# Fitting a minibinder to an arginine-rich surface of HxlR

The site on the HTH-type transcriptional activator HxlR posed a mixed chemical problem. Its helices displayed arginines, whose charged tips are costly to remove from water, while a neighbouring loop offered tyrosine and proline rings and exposed backbone. A four-helix minibinder had to span both surfaces.

Target sequence: MELSDEQKEKFAAICSALSDEDDGLKREVLTHTGNRWSLSIIYALGTRGPLRHAELGRALAGVTQRMLTRTLRHLERDGLISRHDYQQKYPHPHVEYQLTPIGEGILLNMLPMWEWILSNAAAIRDSRERFGND

Starting binder: MKNMTIQEQVDEIMSDSKIQDFVEWIDQNGPEGTDDPEYKKLYKNFEAYKEYLSDDDFEEVLKTLEE

The two are predicted to dock like this:
Amino acid sequence: MELSDEQKEKFAAICSALSDEDDGLKREVLTHTGNRWSLSIIYALGTRGPLRHAELGRALAGVTQRMLTRTLRHLERDGLISRHDYQQKYPHPHVEYQLTPIGEGILLNMLPMWEWILSNAAAIRDSRERFGND
Amino acid sequence: MKNMTIQEQVDEIMSDSKIQDFVEWIDQNGPEGTDDPEYKKLYKNFEAYKEYLSDDDFEEVLKTLEE
């Protein structure tokens, strides 16, 4: 396999951009695409539209309130979701979450990478088993 | 909320941003930080739900939030 000149230029630009600063920002944003809870939240919001905290909790089987809250705060911090507080009185508060344009972009762009990973999962598993049996 | 399960009550109050702040603080600092002034301030936001929860449910809802 050989990369095209265009592909080489694009990867060189990506590598240059990553080495231009000391921050892990770009890598941190990418971790959401491989985090079980982040991925599930992004998918749920992308397919169902705005959701309340409880609806997300039900979509994420086994998630604790601390983990759900932590994950939502990280996604909000990184601009992938927005939180909308409708400020209703006790006992019926109303906060909803939705994808931002950045979150929609990540959802759409991670799809082909995950499709490729799933198509190759058996080969990857076989490689790991052979490595561990050395 | 008195006709709801514990989880239904948790789900309802977690739509309150002030309760989300309380849970976030616990997540960052651990439930053992109960003497911290910030914990006490945020706890009052949860405590405001006391009249909407039974006494038995109040403690169980708190335990669920701290998990």

Every structure and binding outcome here came from computation, not experiment. Each round edited the best design so far, termed the parent sequence, and only predicted improvements were carried forward.

## 1. S17A and E24Y

With S17A and E24Y in place, the binder was predicted to bind better, and both edits were kept. On helix 2, position 24 traded its salt bridge with target R73 for packing against R70 as well as R73, plausibly because an aromatic ring suits arginine's flat tip. Position 17 remained marginal, and binder M1 and M14 lost contact with target P91 and Q65, respectively. Neither edit could be credited alone.

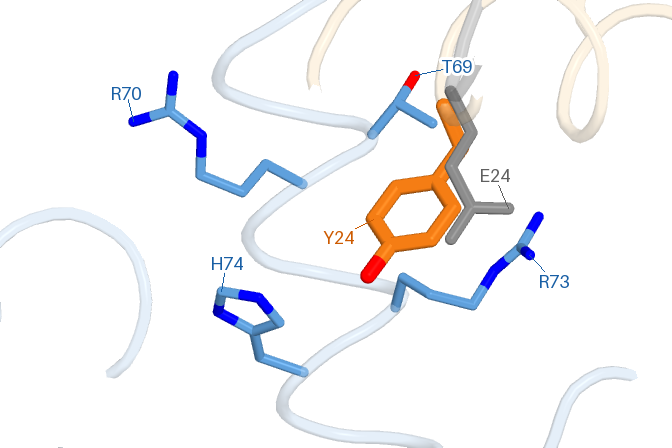
E24Y beside target R70 and R73, with the old side chain gray, the new one orange and target residues blue. Only one of the repeated predictions is pictured each time, with dashes for its possible hydrogen bonds; the description keeps to bonds found in a majority of the models.

## 2. D16E, N45Y and A48D

Predicted binding after D16E, N45Y and A48D was greatly reduced, and no reliable pose emerged. Binder D16 had rested against target P93, while N45 grazed target Y90 and A48 packed against it. A carboxylate at position 48 may have suited that ring poorly.

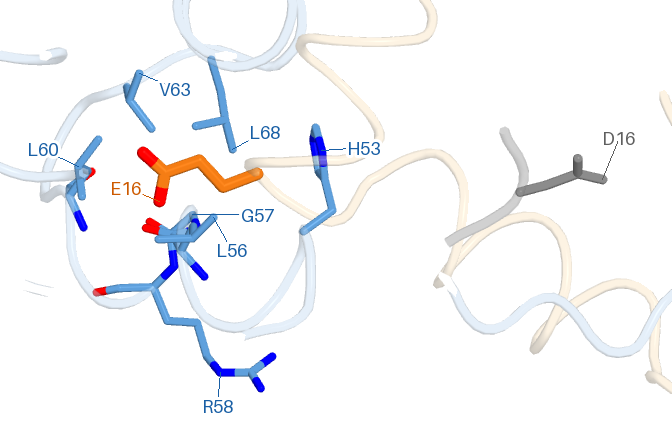
D16E, overlaid on the earlier pose, with target H53, L56 and R58.

## 3. Q28H and Y49W

The Q28H and Y49W variant was modelled as a far worse binder than the parent sequence and could not be placed confidently. Binder Q28 had only brushed target R70, whereas Y49 packed against target Y90. The larger indole may have fitted badly, although its effect was not isolated.

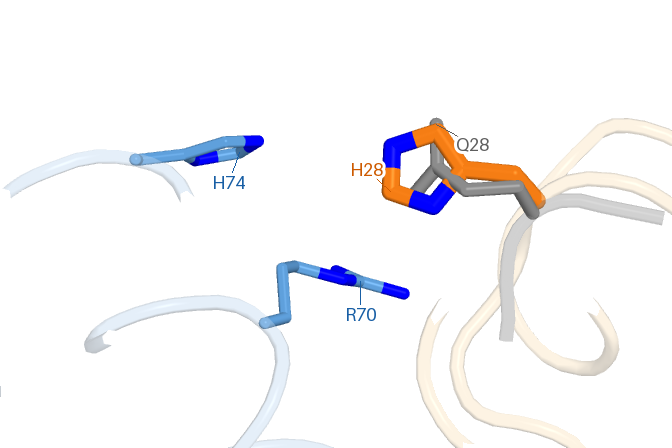
Q28H with target R70 and H74.

## 4. M14E, Y24A and E66M

M14E, Y24A and E66M amounted to a large predicted impairment, leaving the pose uncertain. Binder M14 had packed against target H53, Y24 against target R70 and R73, and the E66 backbone had bonded to target R66. Charging one packing residue while truncating another probably removed useful nonpolar surface.

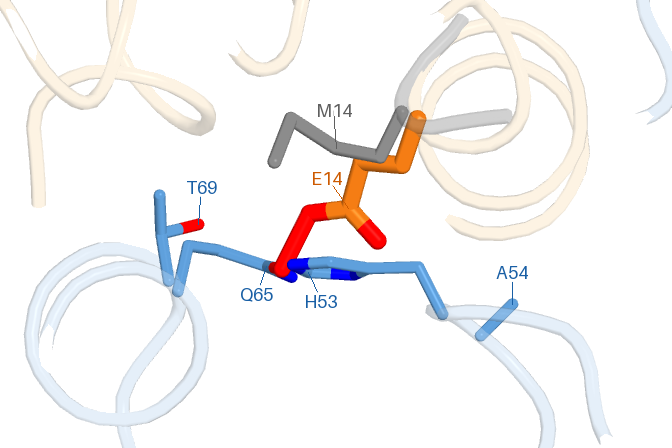
M14E with target H53, A54, Q65 and T69.

## 5. E12Y

With E12Y, computed affinity rose sharply, and the edit entered the parent sequence. The helix 1 glutamate had scarcely reached target P93; tyrosine packed against target P91 and hydrogen-bonded to its backbone. This single edit suggested that a ring bearing a hydroxyl suited both the nonpolar and polar parts of the loop.

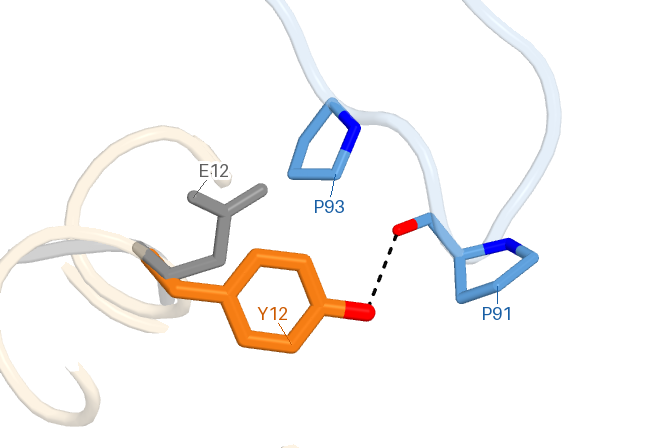
E12Y with target P91 and P93.

## 6. Y49L and E66D

With Y49L and E66D in place, the binder was expected to bind far worse, and its placement was unresolved. Leucine may have failed to reproduce the aromatic packing of binder Y49 against target Y90 and P91. Aspartate, a poorer helix former, might also have disturbed the backbone bond from position 66 to target R66.

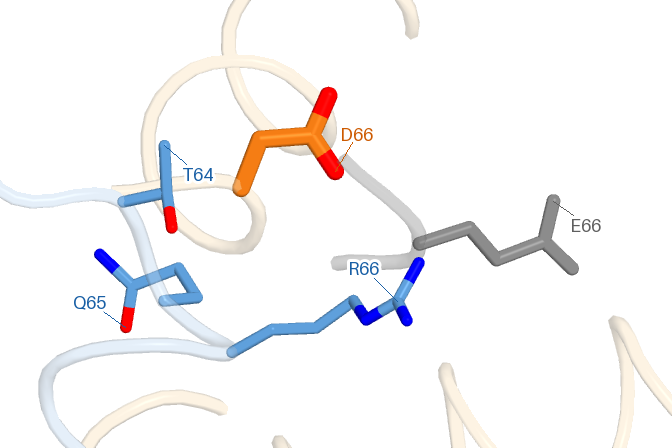
E66D, overlaid on the earlier pose, with target T64, Q65 and R66.

## 7. S15G and E67Q

Predicted binding after S15G and E67Q was essentially unchanged, so the parent sequence stood. Glycine gave up serine's packing against target P93, kept the backbone pairing with target V95 and added one with H94. Binder Q67 formed a backbone hydrogen bond to target T64. Gains and losses may have cancelled.

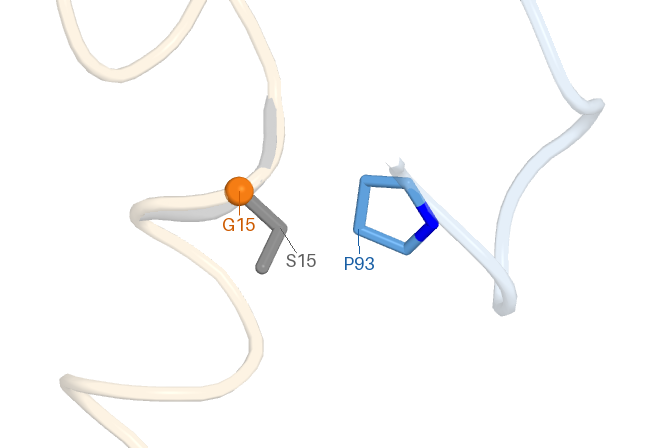
S15G with target P93.

## 8. E67Q

The E67Q variant was modelled as about as good a binder as the parent sequence and was not retained. The binder's last residue went from grazing target T64 and R66 to a backbone hydrogen bond with T64, apparently worth little at a chain end.

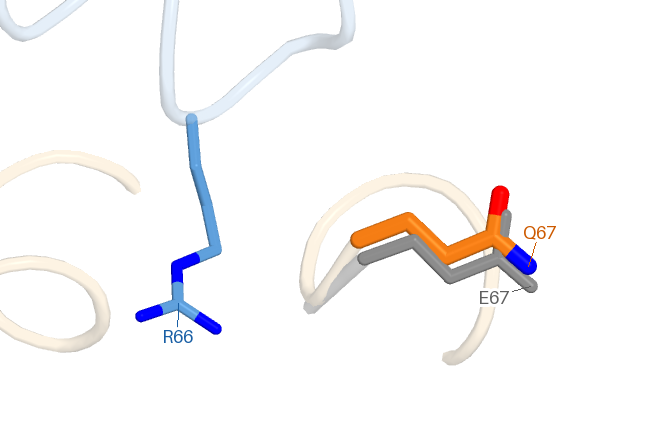
E67Q with target R66.

## 9. Q7R, D16N and T64S

Q7R, D16N and T64S brought a severe predicted impairment, without a dependable pose. Binder Q7 and T64 had lightly touched target Q65, and D16 had packed against target P93. Making the binder less negative may have been unfavourable near so many arginines.

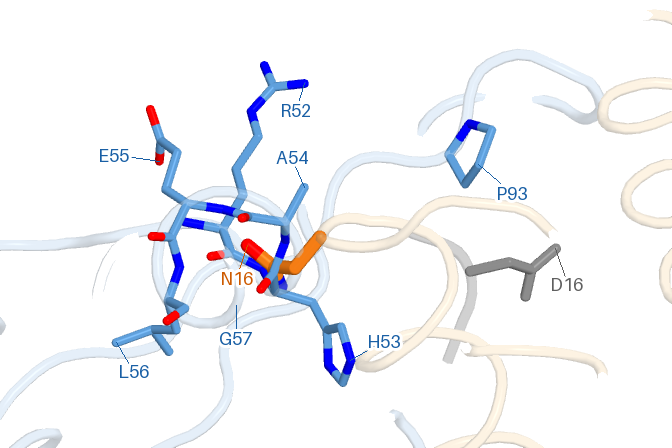
D16N, overlaid on the earlier pose, with target R52, H53 and P93.

## 10. D21Y and Y52W

With D21Y and Y52W, computed affinity fell steeply, and no convincing complex formed. Binder D21 had made salt bridges with target R73 and R83, which tyrosine could not reproduce. Enlarging binder Y52 may also have disrupted its packing against target Y90 and P91.

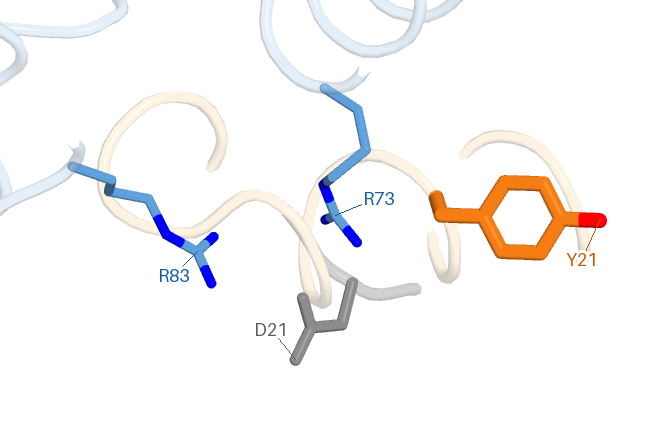
D21Y, overlaid on the earlier pose, with target R73 and R83.

## 11. T64I

With T64I in place, the binder was predicted to bind about equally well, and the edit was dropped. Both side chains only skimmed target Q65 from helix 4, so the added hydrophobicity probably found little to bury.

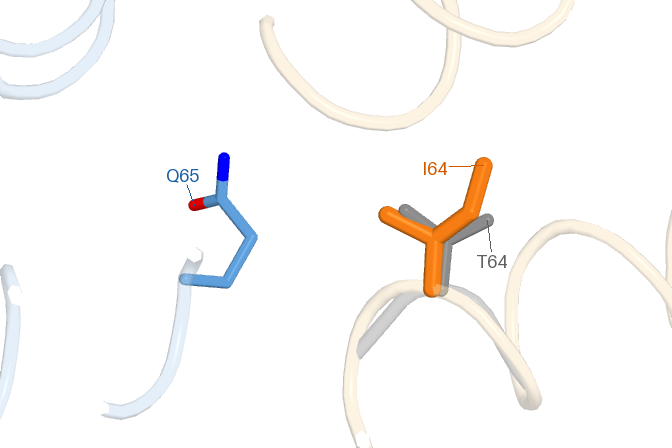
Binder T64I with target Q65.

## 12. A17F, A48L and Y52W

Modelled binding after A17F, A48L and Y52W was much reduced, with no trustworthy pose. Binder A17 had lain at the edge of target R83, D85 and V95, while A48 and Y52 met target Y90. All three edits added bulk, suggesting crowding without locating it.

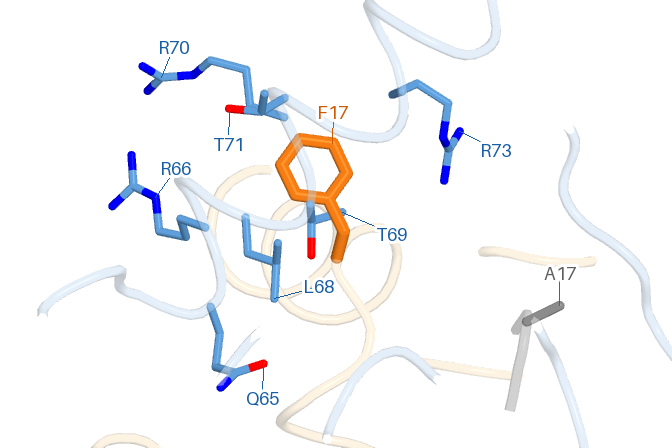
A17F, overlaid on the earlier pose, with target R66, T69 and R73.

## 13. Q7R and V23K

The Q7R and V23K variant was predicted to be a far poorer binder than the parent sequence and lacked a settled pose. Binder Q7 had been peripheral, but V23 had nestled against target Q65, R66 and T69. Lysine there plausibly spoiled the fit and repelled R66.

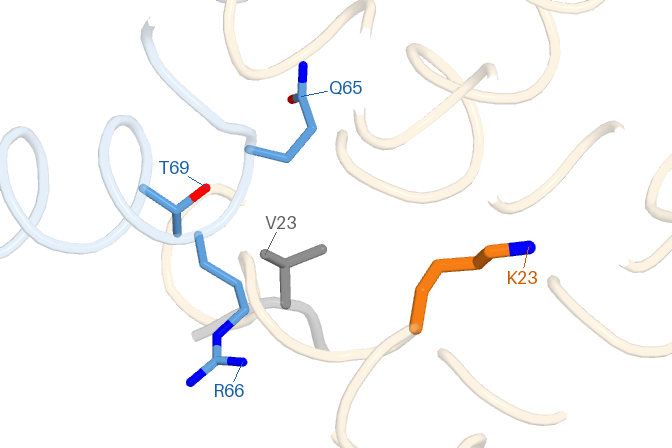
V23K, overlaid on the earlier pose, with target Q65, R66 and T69.

## 14. S15G, S54T and E67Q

S15G, S54T and E67Q gave a predicted improvement, and all three were carried forward. Binder G15 and Q67 repeated their backbone bonds from round 7. Binder Y12 shifted its packing from target P91 to P93, D16 exchanged target P93 for a hydrogen bond with Q87, and A48 stopped packing against target Y90. Only S54T distinguished this variant from round 7, implicating it in this combination. Neither serine nor threonine there contacted the target steadily, so direct contacts did not explain its effect.

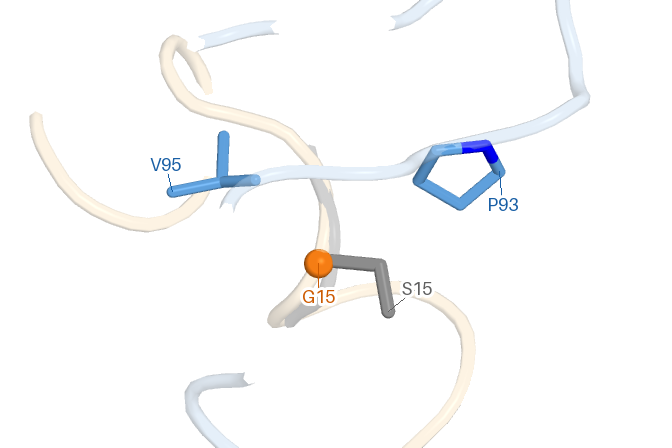
S15G with target P93 and V95.

## 15. D21L

With D21L, expected affinity fell sharply, and the binder could not be positioned reliably. Leucine resembles aspartate in shape but cannot form its salt bridges with target R73 and R83. Because this edit stood alone, it gave the clearest evidence that position 21 needed negative charge.

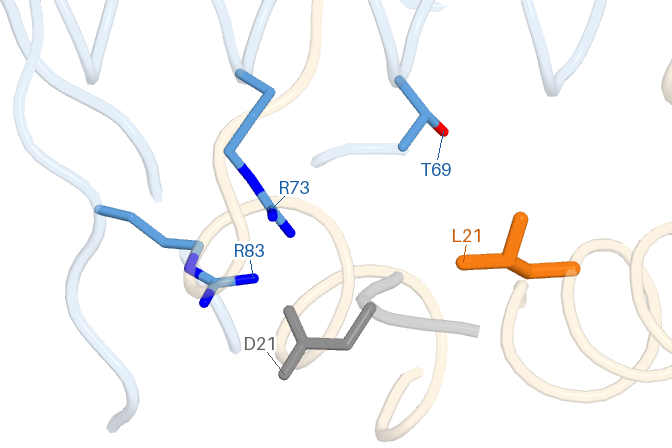
D21L, overlaid on the earlier pose, with target T69, R73 and R83.

## 16. Y24N, D27L and Q67A

With Y24N, D27L and Q67A in place, the binder was predicted to bind far worse. Binder N24 retained target R73 but lost R70, and L27 packed against target R66 and T69 without aspartate's salt bridges to R66 and R70. The backbone bond of position 67 moved from target T64 to R66. Elsewhere, binder D11 lost its bridge with target R58, and V23 its packing against R66. The remaining packing apparently could not compensate for the lost charge pairs.

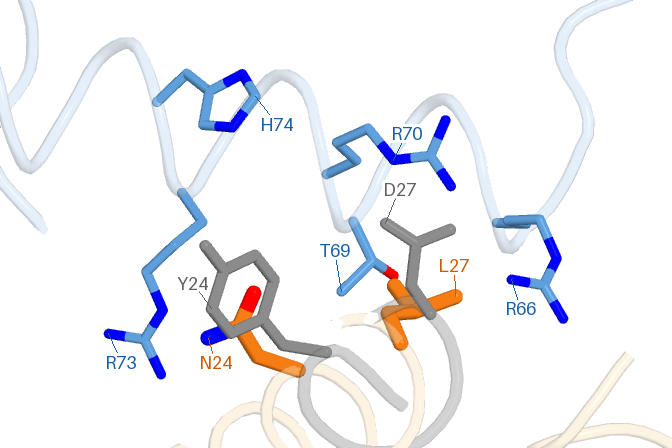
D27L and Y24N with target R66, T69, R70 and R73.

## 17. A17L, Y52L and L65E

Computed binding after A17L, Y52L and L65E was strongly reduced, and the pose was indeterminate. The edits enlarged position 17 near the target strands, removed a ring from target Y90 and P91, and charged a leucine that had hardly reached target Q65 and R66. Any could have contributed.

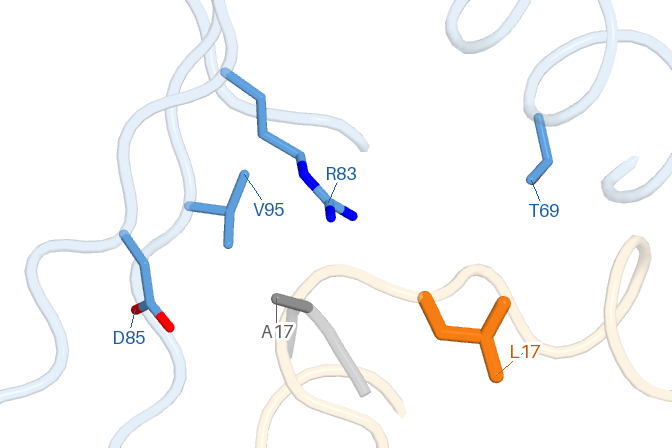
A17L, overlaid on the earlier pose, with target R83, D85 and V95.

## 18. D11Y and L65Q

The D11Y and L65Q variant was modelled as a much weaker binder than the parent sequence, with no credible placement. Binder D11 had packed against target A54 and paired with R58, so losing its charge was a plausible cause. However, both polar replacements of binder L65 accompanied large losses, leaving open a role in the binder's own fold.

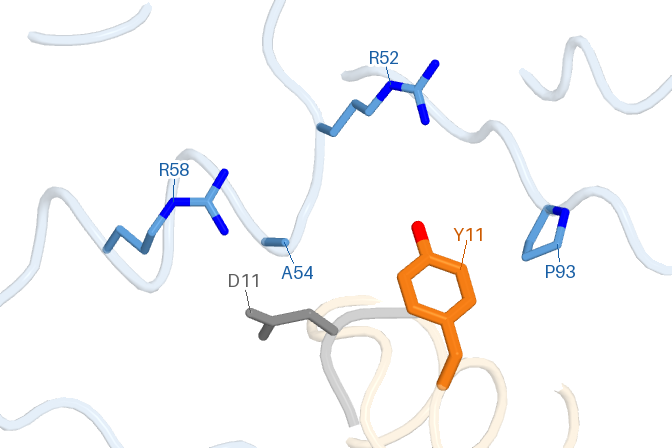
D11Y, overlaid on the earlier pose, with target A54 and R58.

## 19. Q20Y, Y24L and Y49R

Q20Y, Y24L and Y49R produced a large predicted impairment and no secure pose. Binder Q20 had hydrogen-bonded to target R83 and Y97, Y24 had covered target R70 and R73, and Y49 had met target Y90, P91 and P93. Three contact patches were probably disturbed at once.

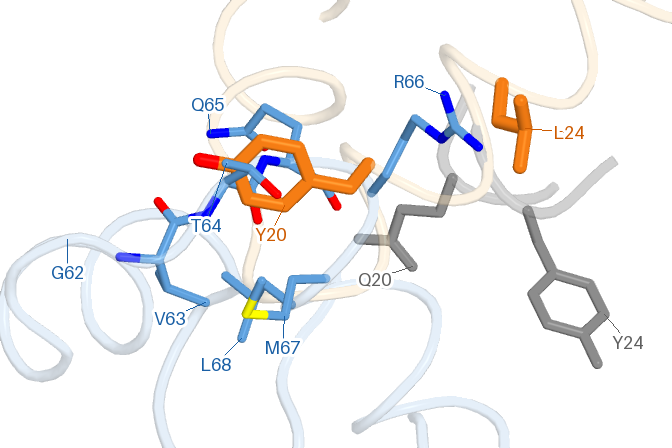
Q20Y and Y24L, overlaid on the earlier pose, with target T64, Q65 and R66.

## The resulting design and the preferences of HxlR

The best design came from round 14 and carried E12Y, S15G, S17A, E24Y, S54T and E67Q. It was predicted to bind far better than the starting binder, with a confidently modelled interface.

Final sequence: MKNMTIQEQVDYIMGDAKIQDFVYWIDQNGPEGTDDPEYKKLYKNFEAYKEYLTDDDFEEVLKTLEQ

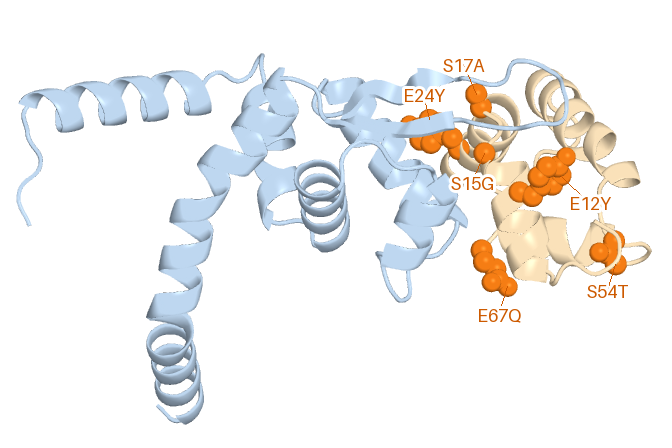
The final complex, with the target pale blue, the binder pale orange and side chains differing from the start as orange spheres.

The predictions favoured acidic binder residues opposite the target's arginines: D11 for R58, D21 for R73 and R83, and D27 for R66 and R70. They favoured tyrosines at binder positions 12, 49 and 52 against the target loop bearing Y90, P91 and P93, and at 24 against target R70 and R73. On the binder, Q20 supplied hydrogen bonds, V10, M14 and V23 supplied nonpolar packing, and G15 paired with the target backbone. Among these positions, only 12 and 21 were tested alone.

Modest edits at binder positions 64 and 67 made little difference by themselves. The predictions argued, mostly through combined edits, against removing the paired acids, adding positive charge near the arginines, enlarging the alanines at 17 and 48, or replacing the tyrosines at 49 and 52 with either leucine or tryptophan.